# Side-chain swaps in a minibinder for an Rrf2 family regulator

The starting design is a helical minibinder of 77 residues, modelled against an Rrf2 family transcriptional regulator from Christensenella. The target sequence may be one domain of that protein.

Target: MQLTRTTDYAIRIIMYLSKTRRVTSAGEIAGQIGIAKKSLLATANKLRSARLIAGHMGVSGGYSLMRRPEDISLLDIMEVTEGSIKINHCLEHGKINSCFLSEYCPVHEFYCDLQKKLEESFASVTIRQLLDRAAKKPE

Starting design: SGFADQVGRYLAFALKAMLAVVHALKEIGKPSPALERSFRSMIAESVQFLRSMGFDRQARRLQREIRELDAELAAEN

Folding the sequences together gives this model.
């Protein structure tokens, strides 16, 4: 559940900044998307570190979008909020890496195919598309 | 437990994360049926892959864990 909340918050923050198209205060964002300011700041720090949004300190501080909504995909967000989803990293340094990939060519091939499909699926959904769907909210 | 368990747990982790995204999009009123169909296809492929490797216990566990998470997330909506 913690995993999906961070991603949900990140999507909402980016969608709101895509609508305002200006430097927008943390308080305004948190109030409008309905999350606690502490949660907003934690998620925004991840997005800022990944250069999806820019932080602006000072009297008129807040956040602004660094990329156009059509240039931000769910893949971009997921890699920030969920960490690396790359199977190769897990195979090299994670629990799978201890399993001698050469003996498991079918497993390696399946992971590579799955990784490709994952990336294609998440990359196919942009923030622009989500914004367009918001205008046609079903019941 | 061993290699088969490691493969099964990794697949479960990746597929559960994808399923959570599908449900998060539904909760914010922006469902993507195409993305959901793609992820459900990947779940089926992963179960069949585990069975093809002889990892039947891990395949049944993966199916069960996905069903349980799917039901849990749907109940939160």
């Amino acid at each position: 559940m913690q995993l999906t909340r961070t991603t949900d918050y990140a999507i909402r923050i980016i969608m709101y900044l895509s609508k305002t198209r200006r430097v927008t205060s943390a308080g305004e964002i948190a109030g409008q998307i309905g999350i606690a300011k502490k949660s907003l700041l934690a998620t925004a720090n991840k997005l800022r570190s990944a250069r999806l949004i820019a932080g602006h300190m000072g009297v008129s501080g807040g956040y602004s979008l660094m990329r156009r909504p059509e240039d931000i995909s769910l893949l971009d967000i997921m890699e920030v909020t969920e960490g690396s989803i790359k199977i190769n990293h897990c195979l090299e340094h994670g629990k799978i890496n201890s399993c001698f990939l050469s003996e498991y060519c079918p497993v390696h091939e399946f992971y590579c195919d799955l990784q490709k499909k994952l990336e294609e699926s998440f990359a196919s959904v942009t923030i622009r598309q989500l914004l367009d769907r918001a205008a046609k909210k079903p019941e | 437990s061993g290699f088969a368990d490691q493969v099964g747990r990794y697949l479960a982790f990746a597929l559960k994360a994808m399923l959570a995204v599908v449900h998060a999009l539904k909760e914010i009123g922006k469902p993507s049926p195409a993305l959901e169909r793609s992820f459900r296809s990947m779940i089926a492929e992963s179960v069949q892959f585990l069975r093809s490797m002889g990892f039947d216990r891990q395949a049944r566990r993966l199916q069960r864990e996905i069903r349980e998470l799917d039901a849990e997330l749907a109940a939160e909506n």

The binder's first helix lies along a largely hydrophobic surface that includes target Tyr111, Phe122 and Met78. A loop passes target Leu130 and Arg133, and the second helix runs back over target Leu114 and Phe110. Every structure and outcome here comes from computation, and none has been measured.

Each mutant carries one or more swaps in the binder and is compared with the baseline, the best design up to that point.

## 1. Phe49 to Glu

Is swapping Phe49 to Glu favourable or unfavourable for binding?

Unfavourable, by prediction. Phe49, in the second helix, rests against target Pro106, Val107 and Phe110. The mutant cannot be placed reliably on the target, plausibly because a charged carboxylate suits this greasy patch poorly.

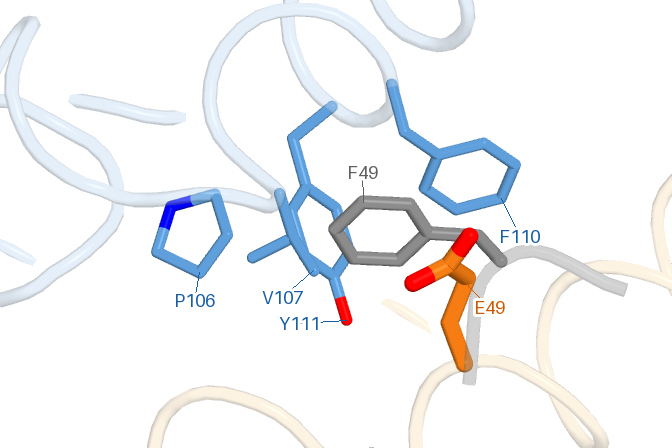
Phe49 to Glu, with the old side chain gray, the new one orange, and target Pro106, Val107, Phe110 and Tyr111 blue. Only one of the repeated predictions is pictured each time, with dashes for its possible hydrogen bonds; some don't hold up in repeat predictions, and the text doesn't count them.

## 2. Ser46 to Phe

Would you expect Ser46 to Phe to destabilise the complex?

Yes, the predicted loss is large. Little Ser46 sits against target Phe110, and the mutant has no trustworthy binding geometry. The second helix probably passes too close here to fit a ring comfortably.

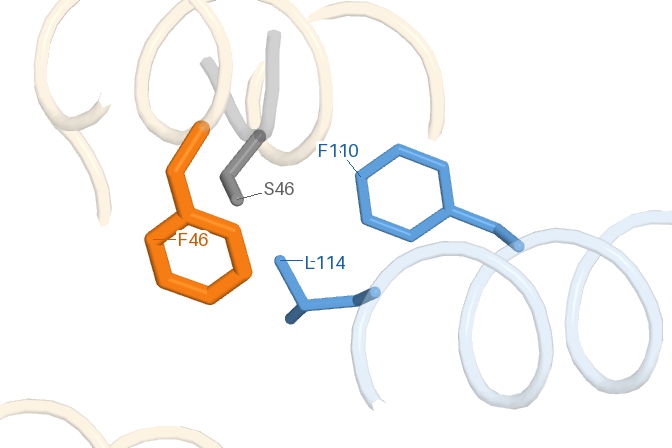
Ser46 to Phe, laid onto the earlier design's pose beside target Phe110 and Leu114.

## 3. Gly29 to Trp and Met42 to Glu

Would Gly29 to Trp with Met42 to Glu make a stronger or weaker candidate?

Far weaker, the prediction says. Gly29, in the loop, has no consistent partner, whereas Met42 lies against target Leu114, Lys117 and Leu118. No dependable pose emerges for the mutant. Burying a charge beside the leucines is a likely cost, but neither swap is tested alone.

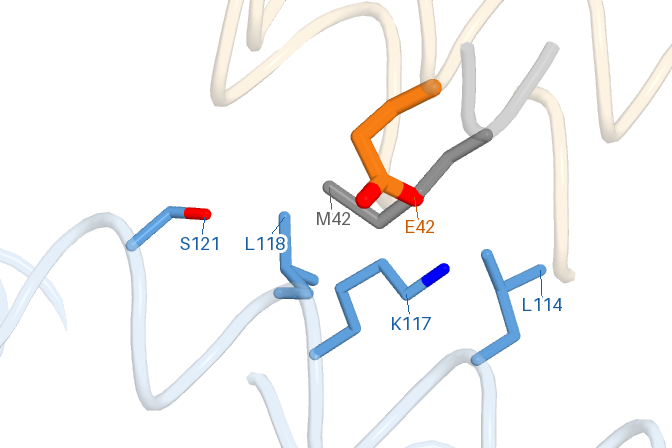
Met42 to Glu beside target Leu114, Lys117, Leu118 and Ser121.

## 4. Val21 to Met

Does Val21 to Met favour or disfavour binding?

It is predicted to favour binding, and becomes the baseline. Val21, in the first helix, touches target Met78 and Phe122. Methionine keeps both and also reaches target Thr7, Ile11 and Leu74, suggesting that its longer, flexible chain fills a pocket that valine leaves partly empty.

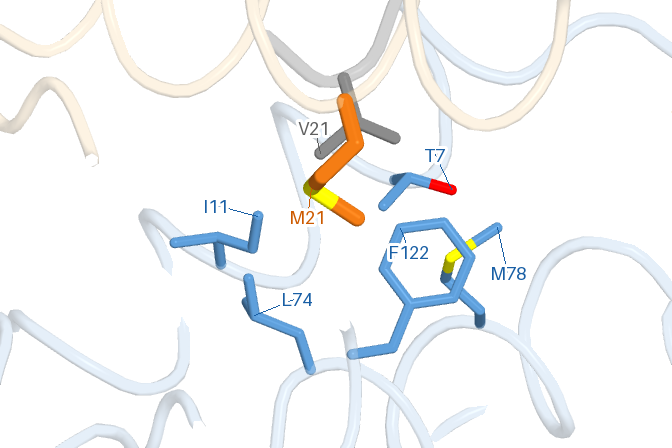
Val21 to Met among target Thr7, Ile11, Leu74, Met78 and Phe122.

## 5. Ala24 to Ile

Is Ala24 to Ile likely to destabilise the complex?

No, the modelled complex is greatly stabilised, and the swap is kept. Alanine only grazes target Thr4 and Asp8, while isoleucine settles against target Leu3 and Asp8. Binder Met21, a helical turn away, trades target Thr7 for Leu3. The added hydrocarbon probably closes a gap near the target's N-terminus.

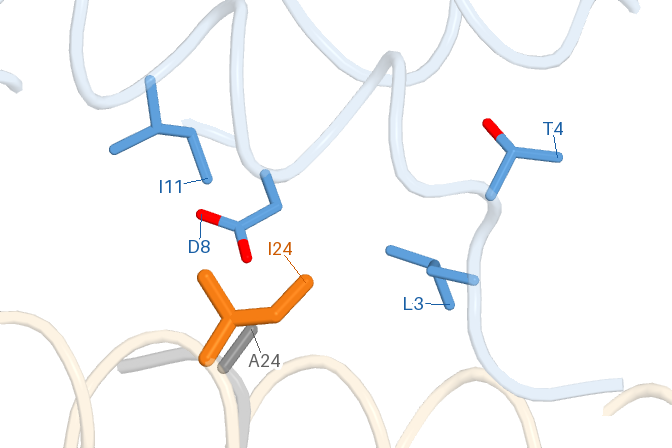
Ala24 to Ile near target Leu3, Thr4, Asp8 and Ile11.

## 6. Tyr10 to Asn

Is the Tyr10 to Asn mutant a stronger or weaker candidate?

Stronger, as computed, so it becomes the baseline. Tyr10, in the first helix, leans on target Cys90 and Tyr111. Asparagine gives up the cysteine but stays against Tyr111 and hydrogen bonds to it. That bond may outweigh the lost ring, though contacts also shift at binder Met21, Ile24 and Lys30.

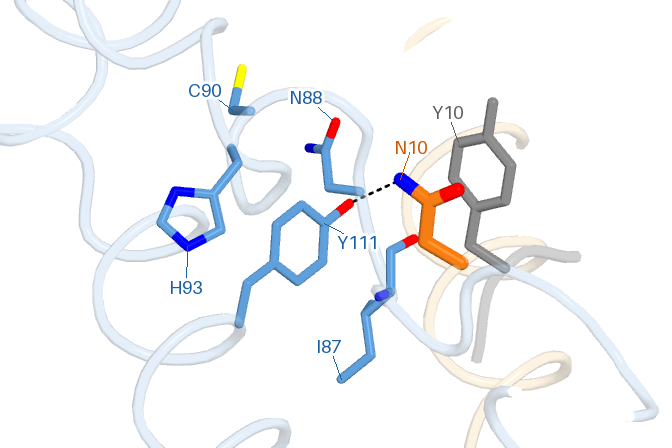
Tyr10 to Asn with target Ile87, Asn88, Cys90, His93 and Tyr111.

## 7. Phe49 to Trp

Is Phe49 to Trp favourable or unfavourable for binding?

Neither; the prediction looks neutral, and Phe49 stays. Tryptophan retains target Val107 and Phe110 but loses Pro106. A larger aromatic seems to serve this patch without improving on it.

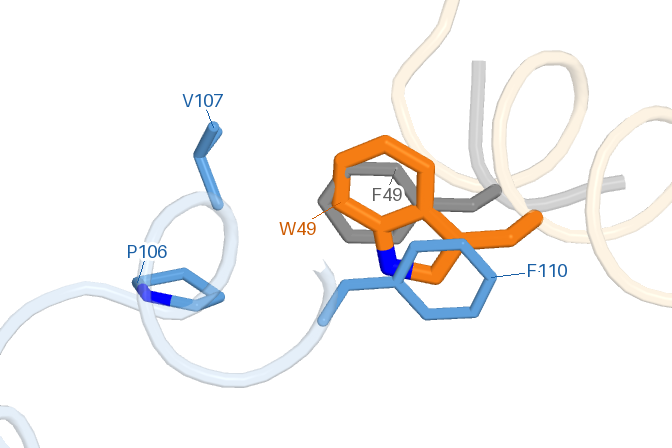
Phe49 to Trp beside target Pro106, Val107 and Phe110.

## 8. Pro31 to Trp

Would Pro31 to Trp destabilise the complex?

Yes, it is predicted to, and proline remains. Pro31 makes a backbone hydrogen bond to target Arg133, while tryptophan lies against target Lys136. Nearby, binder Lys30 bonds to target Arg133 but leaves Ala134, and binder Phe39 replaces Leu35 against target Phe122. Proline's rigidity may hold the loop in a more useful shape.

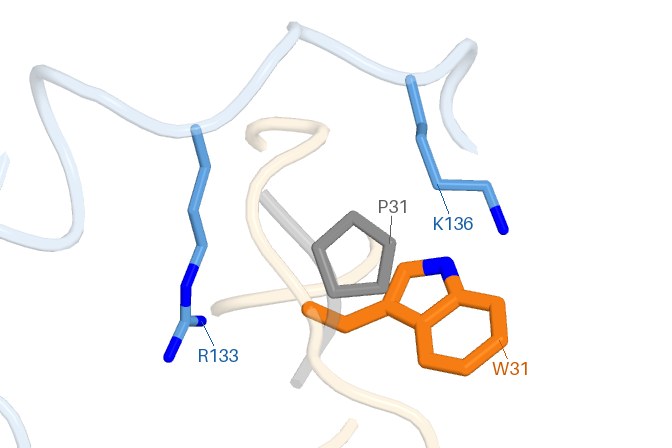
Pro31 to Trp near target Arg133 and Lys136.

## 9. Ser46 to Tyr

Does Ser46 to Tyr give a stronger or weaker candidate?

Weaker, in the model, so it is dropped. Tyrosine adds target Leu114 to serine's contact with Phe110, but binder Ser38 loses its hydrogen bond to target Ser121, and binder Leu11 leaves target Tyr111. As with phenylalanine, a ring here seems to disturb the wider fit.

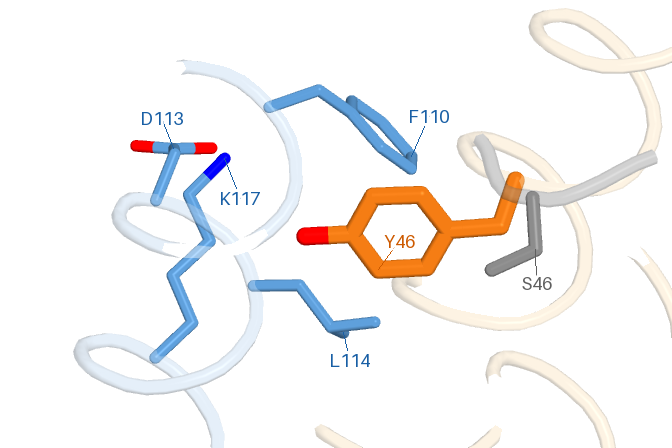
Ser46 to Tyr with target Phe110, Asp113, Leu114 and Lys117.

## 10. Phe49 to Tyr

Does Phe49 to Tyr help or hinder binding?

Neither, by prediction, and the baseline stands. Like tryptophan, tyrosine covers target Val107 and Phe110 without phenylalanine's contact to Pro106. The ring appears to do the work, with no evident benefit from the hydroxyl.

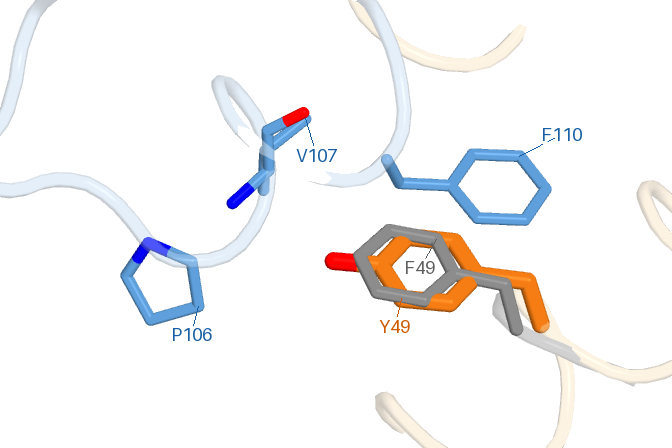
Phe49 to Tyr beside target Pro106, Val107 and Phe110.

## 11. Phe13 to Glu and Phe49 to Leu

Would you expect Phe13 to Glu with Phe49 to Leu to destabilise the complex?

Yes, computed stability falls, and neither is kept. Glu13 loses phenylalanine's hold on target Ile85, and Leu49 keeps target Phe110 but not Pro106 or Val107. Both swaps remove hydrophobic contact, so either could be responsible.

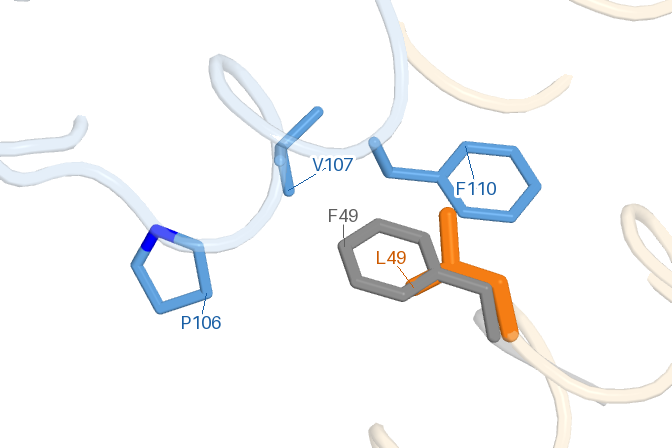
Phe49 to Leu beside target Pro106, Val107 and Phe110.

## 12. Val7 to Lys and Lys30 to Tyr

Is a mutant with Val7 to Lys and Lys30 to Tyr a stronger or weaker candidate?

Much weaker, as predicted, so the baseline holds. Val7 touches target Val107 and Tyr111; lysine keeps only Tyr111, and binder Asn10 loses its hydrogen bond there. In the loop, Tyr30 rests on target Leu130 and Arg133, without Lys30's hydrogen bonds or its contacts with target Met15 and Ala134. A charge at position 7 may unsettle the first helix, but the two effects cannot be separated.

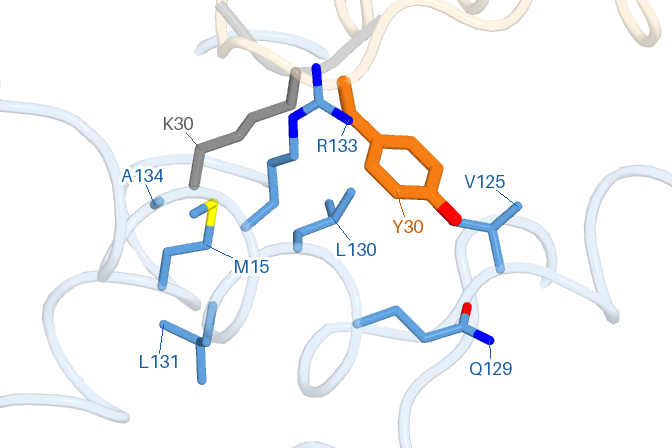
Lys30 to Tyr among target Met15, Leu130, Arg133 and Ala134.

## 13. Met21 to Trp

Is Met21 to Trp favourable or unfavourable for binding?

Strongly unfavourable in the prediction, so methionine stays. Tryptophan touches all of methionine's partners, target Ile11, Leu74, Met78 and Phe122, plus Thr7 and Ile77. Touching more need not mean fitting better, and the rigid indole probably overfills the pocket.

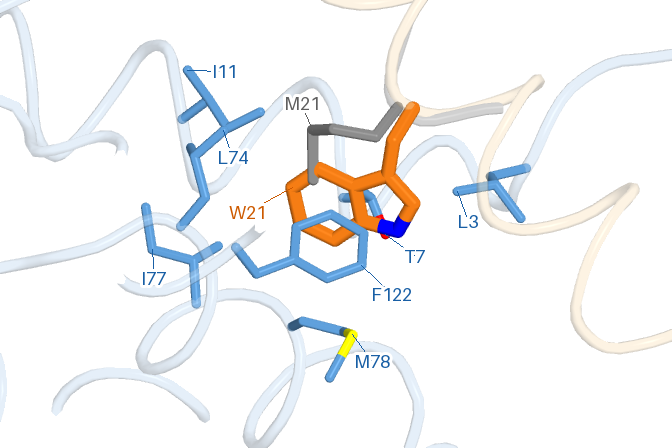
Met21 to Trp among target Thr7, Ile11, Leu74, Ile77, Met78 and Phe122.

## 14. Gln6 to Val and Met21 to Ile

Are Gln6 to Val and Met21 to Ile together likely to destabilise the complex?

Yes, the modelled complex is less stable, and both are dropped. Position 6 only brushes target Tyr111 either way. Ile21 loses target Ile11 and Leu74 while gaining Thr7. Like valine, it may be too short for the pocket, though the swap at position 6 could contribute.

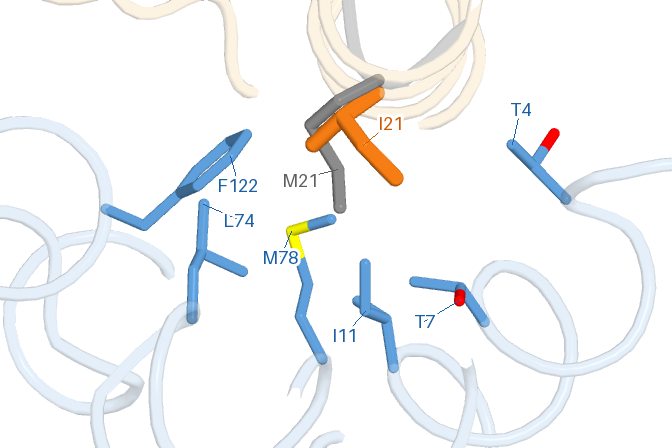
Met21 to Ile among target Thr7, Ile11, Leu74, Met78 and Phe122.

## 15. Leu11 to Ala and Lys30 to Gln

Would Leu11 to Ala with Lys30 to Gln make a stronger or weaker candidate?

Neither; it is predicted to be equivalent and is not carried forward. Ala11 keeps target Phe110 but loses Tyr111. Gln30 gives up target Met15, Leu130 and Arg133, staying against Ala134 and hydrogen bonding to its backbone. Both positions may be tolerant, or the effects may cancel.

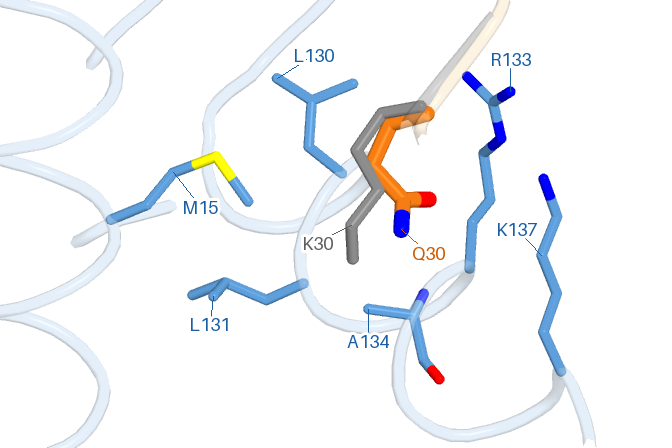
Lys30 to Gln near target Met15, Leu130, Arg133 and Ala134.

## 16. Ile28 to Tyr

Does Ile28 to Tyr favour or disfavour binding?

It disfavours predicted binding, so isoleucine remains. Ile28, at the end of the first helix, lies against target Arg12, whereas tyrosine meets target Ile11, Met15 and Leu130. The ring may displace its neighbours: binder Ile24 leaves target Thr7, and binder Lys30 loses its hydrogen bond to target Leu130.

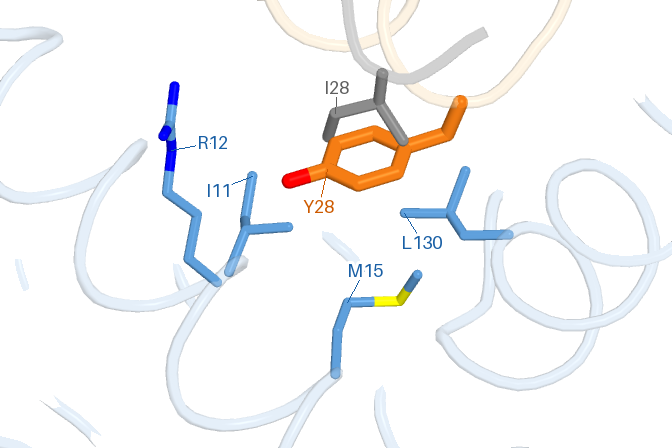
Ile28 to Tyr, with the old binder laid onto the new pose, near target Ile11, Arg12, Met15 and Leu130.

## 17. Lys30 to Val and Arg40 to Glu

Would Lys30 to Val with Arg40 to Glu destabilise the complex?

No, it is predicted to be stabilised, and both join the baseline. Val30 keeps target Leu130 and Ala134, shedding Met15 and lysine's hydrogen bonds. Position 40, in the second helix, has no lasting target contact before or after. Elsewhere, binder Phe13 gains target Ile87, binder Ala14 gains target Leu114, and binder Ala17 forms a backbone hydrogen bond with target Met1. A compact hydrophobe may suit the loop, or the charge reversal may act indirectly; neither can take sole credit.

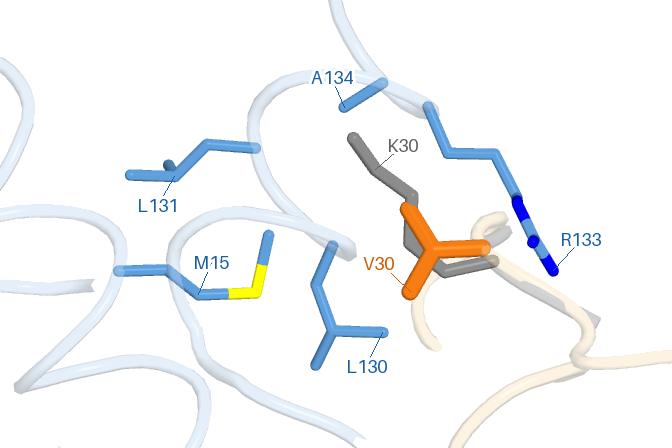
Lys30 to Val near target Met15, Leu130, Arg133 and Ala134.

## 18. Ser46 to Val

Is the Ser46 to Val mutant a stronger or weaker candidate?

Neither; the two are computed to be about equal, and serine stays. Valine keeps target Phe110 and adds Leu114, while binder Ala17 loses its bond to target Met1. The site seems to accept a modest side chain where aromatic rings are costly.

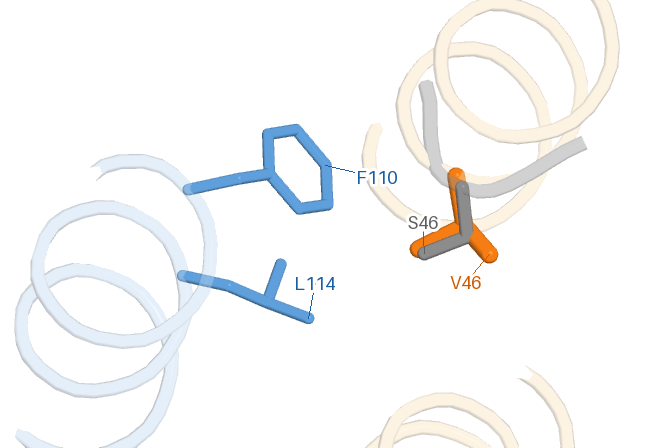
Ser46 to Val beside target Phe110 and Leu114.

## What does this target want from a binder?

The best design overall carries Tyr10 to Asn, Val21 to Met, Ala24 to Ile, Lys30 to Val and Arg40 to Glu. It is predicted to bind far better than the start, with a confidently modelled interface.

Its sequence: SGFADQVGRNLAFALKAMLAMVHILKEIGVPSPALERSFESMIAESVQFLRSMGFDRQARRLQREIRELDAELAAEN

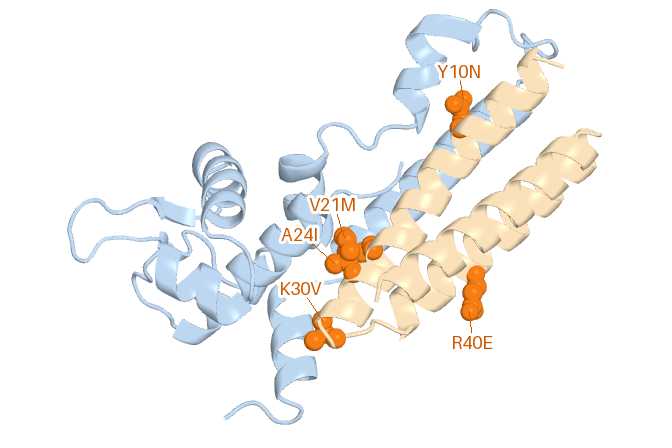
The whole final complex, with the target pale blue, the binder pale orange, and side chains that differ from the start as orange spheres.

The predictions favour a hydrophobic face with carefully sized side chains. On the binder's first helix, that means flexible methionine at 21 for the pocket around target Leu74, Met78 and Phe122, and isoleucine at 24 near target Leu3 and Asp8. A small polar residue also has a place, with binder Asn10 hydrogen bonding to target Tyr111.

In the binder's loop they favour proline at 31, and on its second helix a small residue at 46 and an aromatic at 49, both against target Phe110. Binder Val7, Phe13, Val30 and Met42 supply further hydrophobic contact, though the evidence for them, as for Glu40, comes from paired swaps.

The predictions disfavour large rings at binder positions 21, 28, 31 and 46, glutamate at 49 and, less certainly, charges at 7, 13 and 42.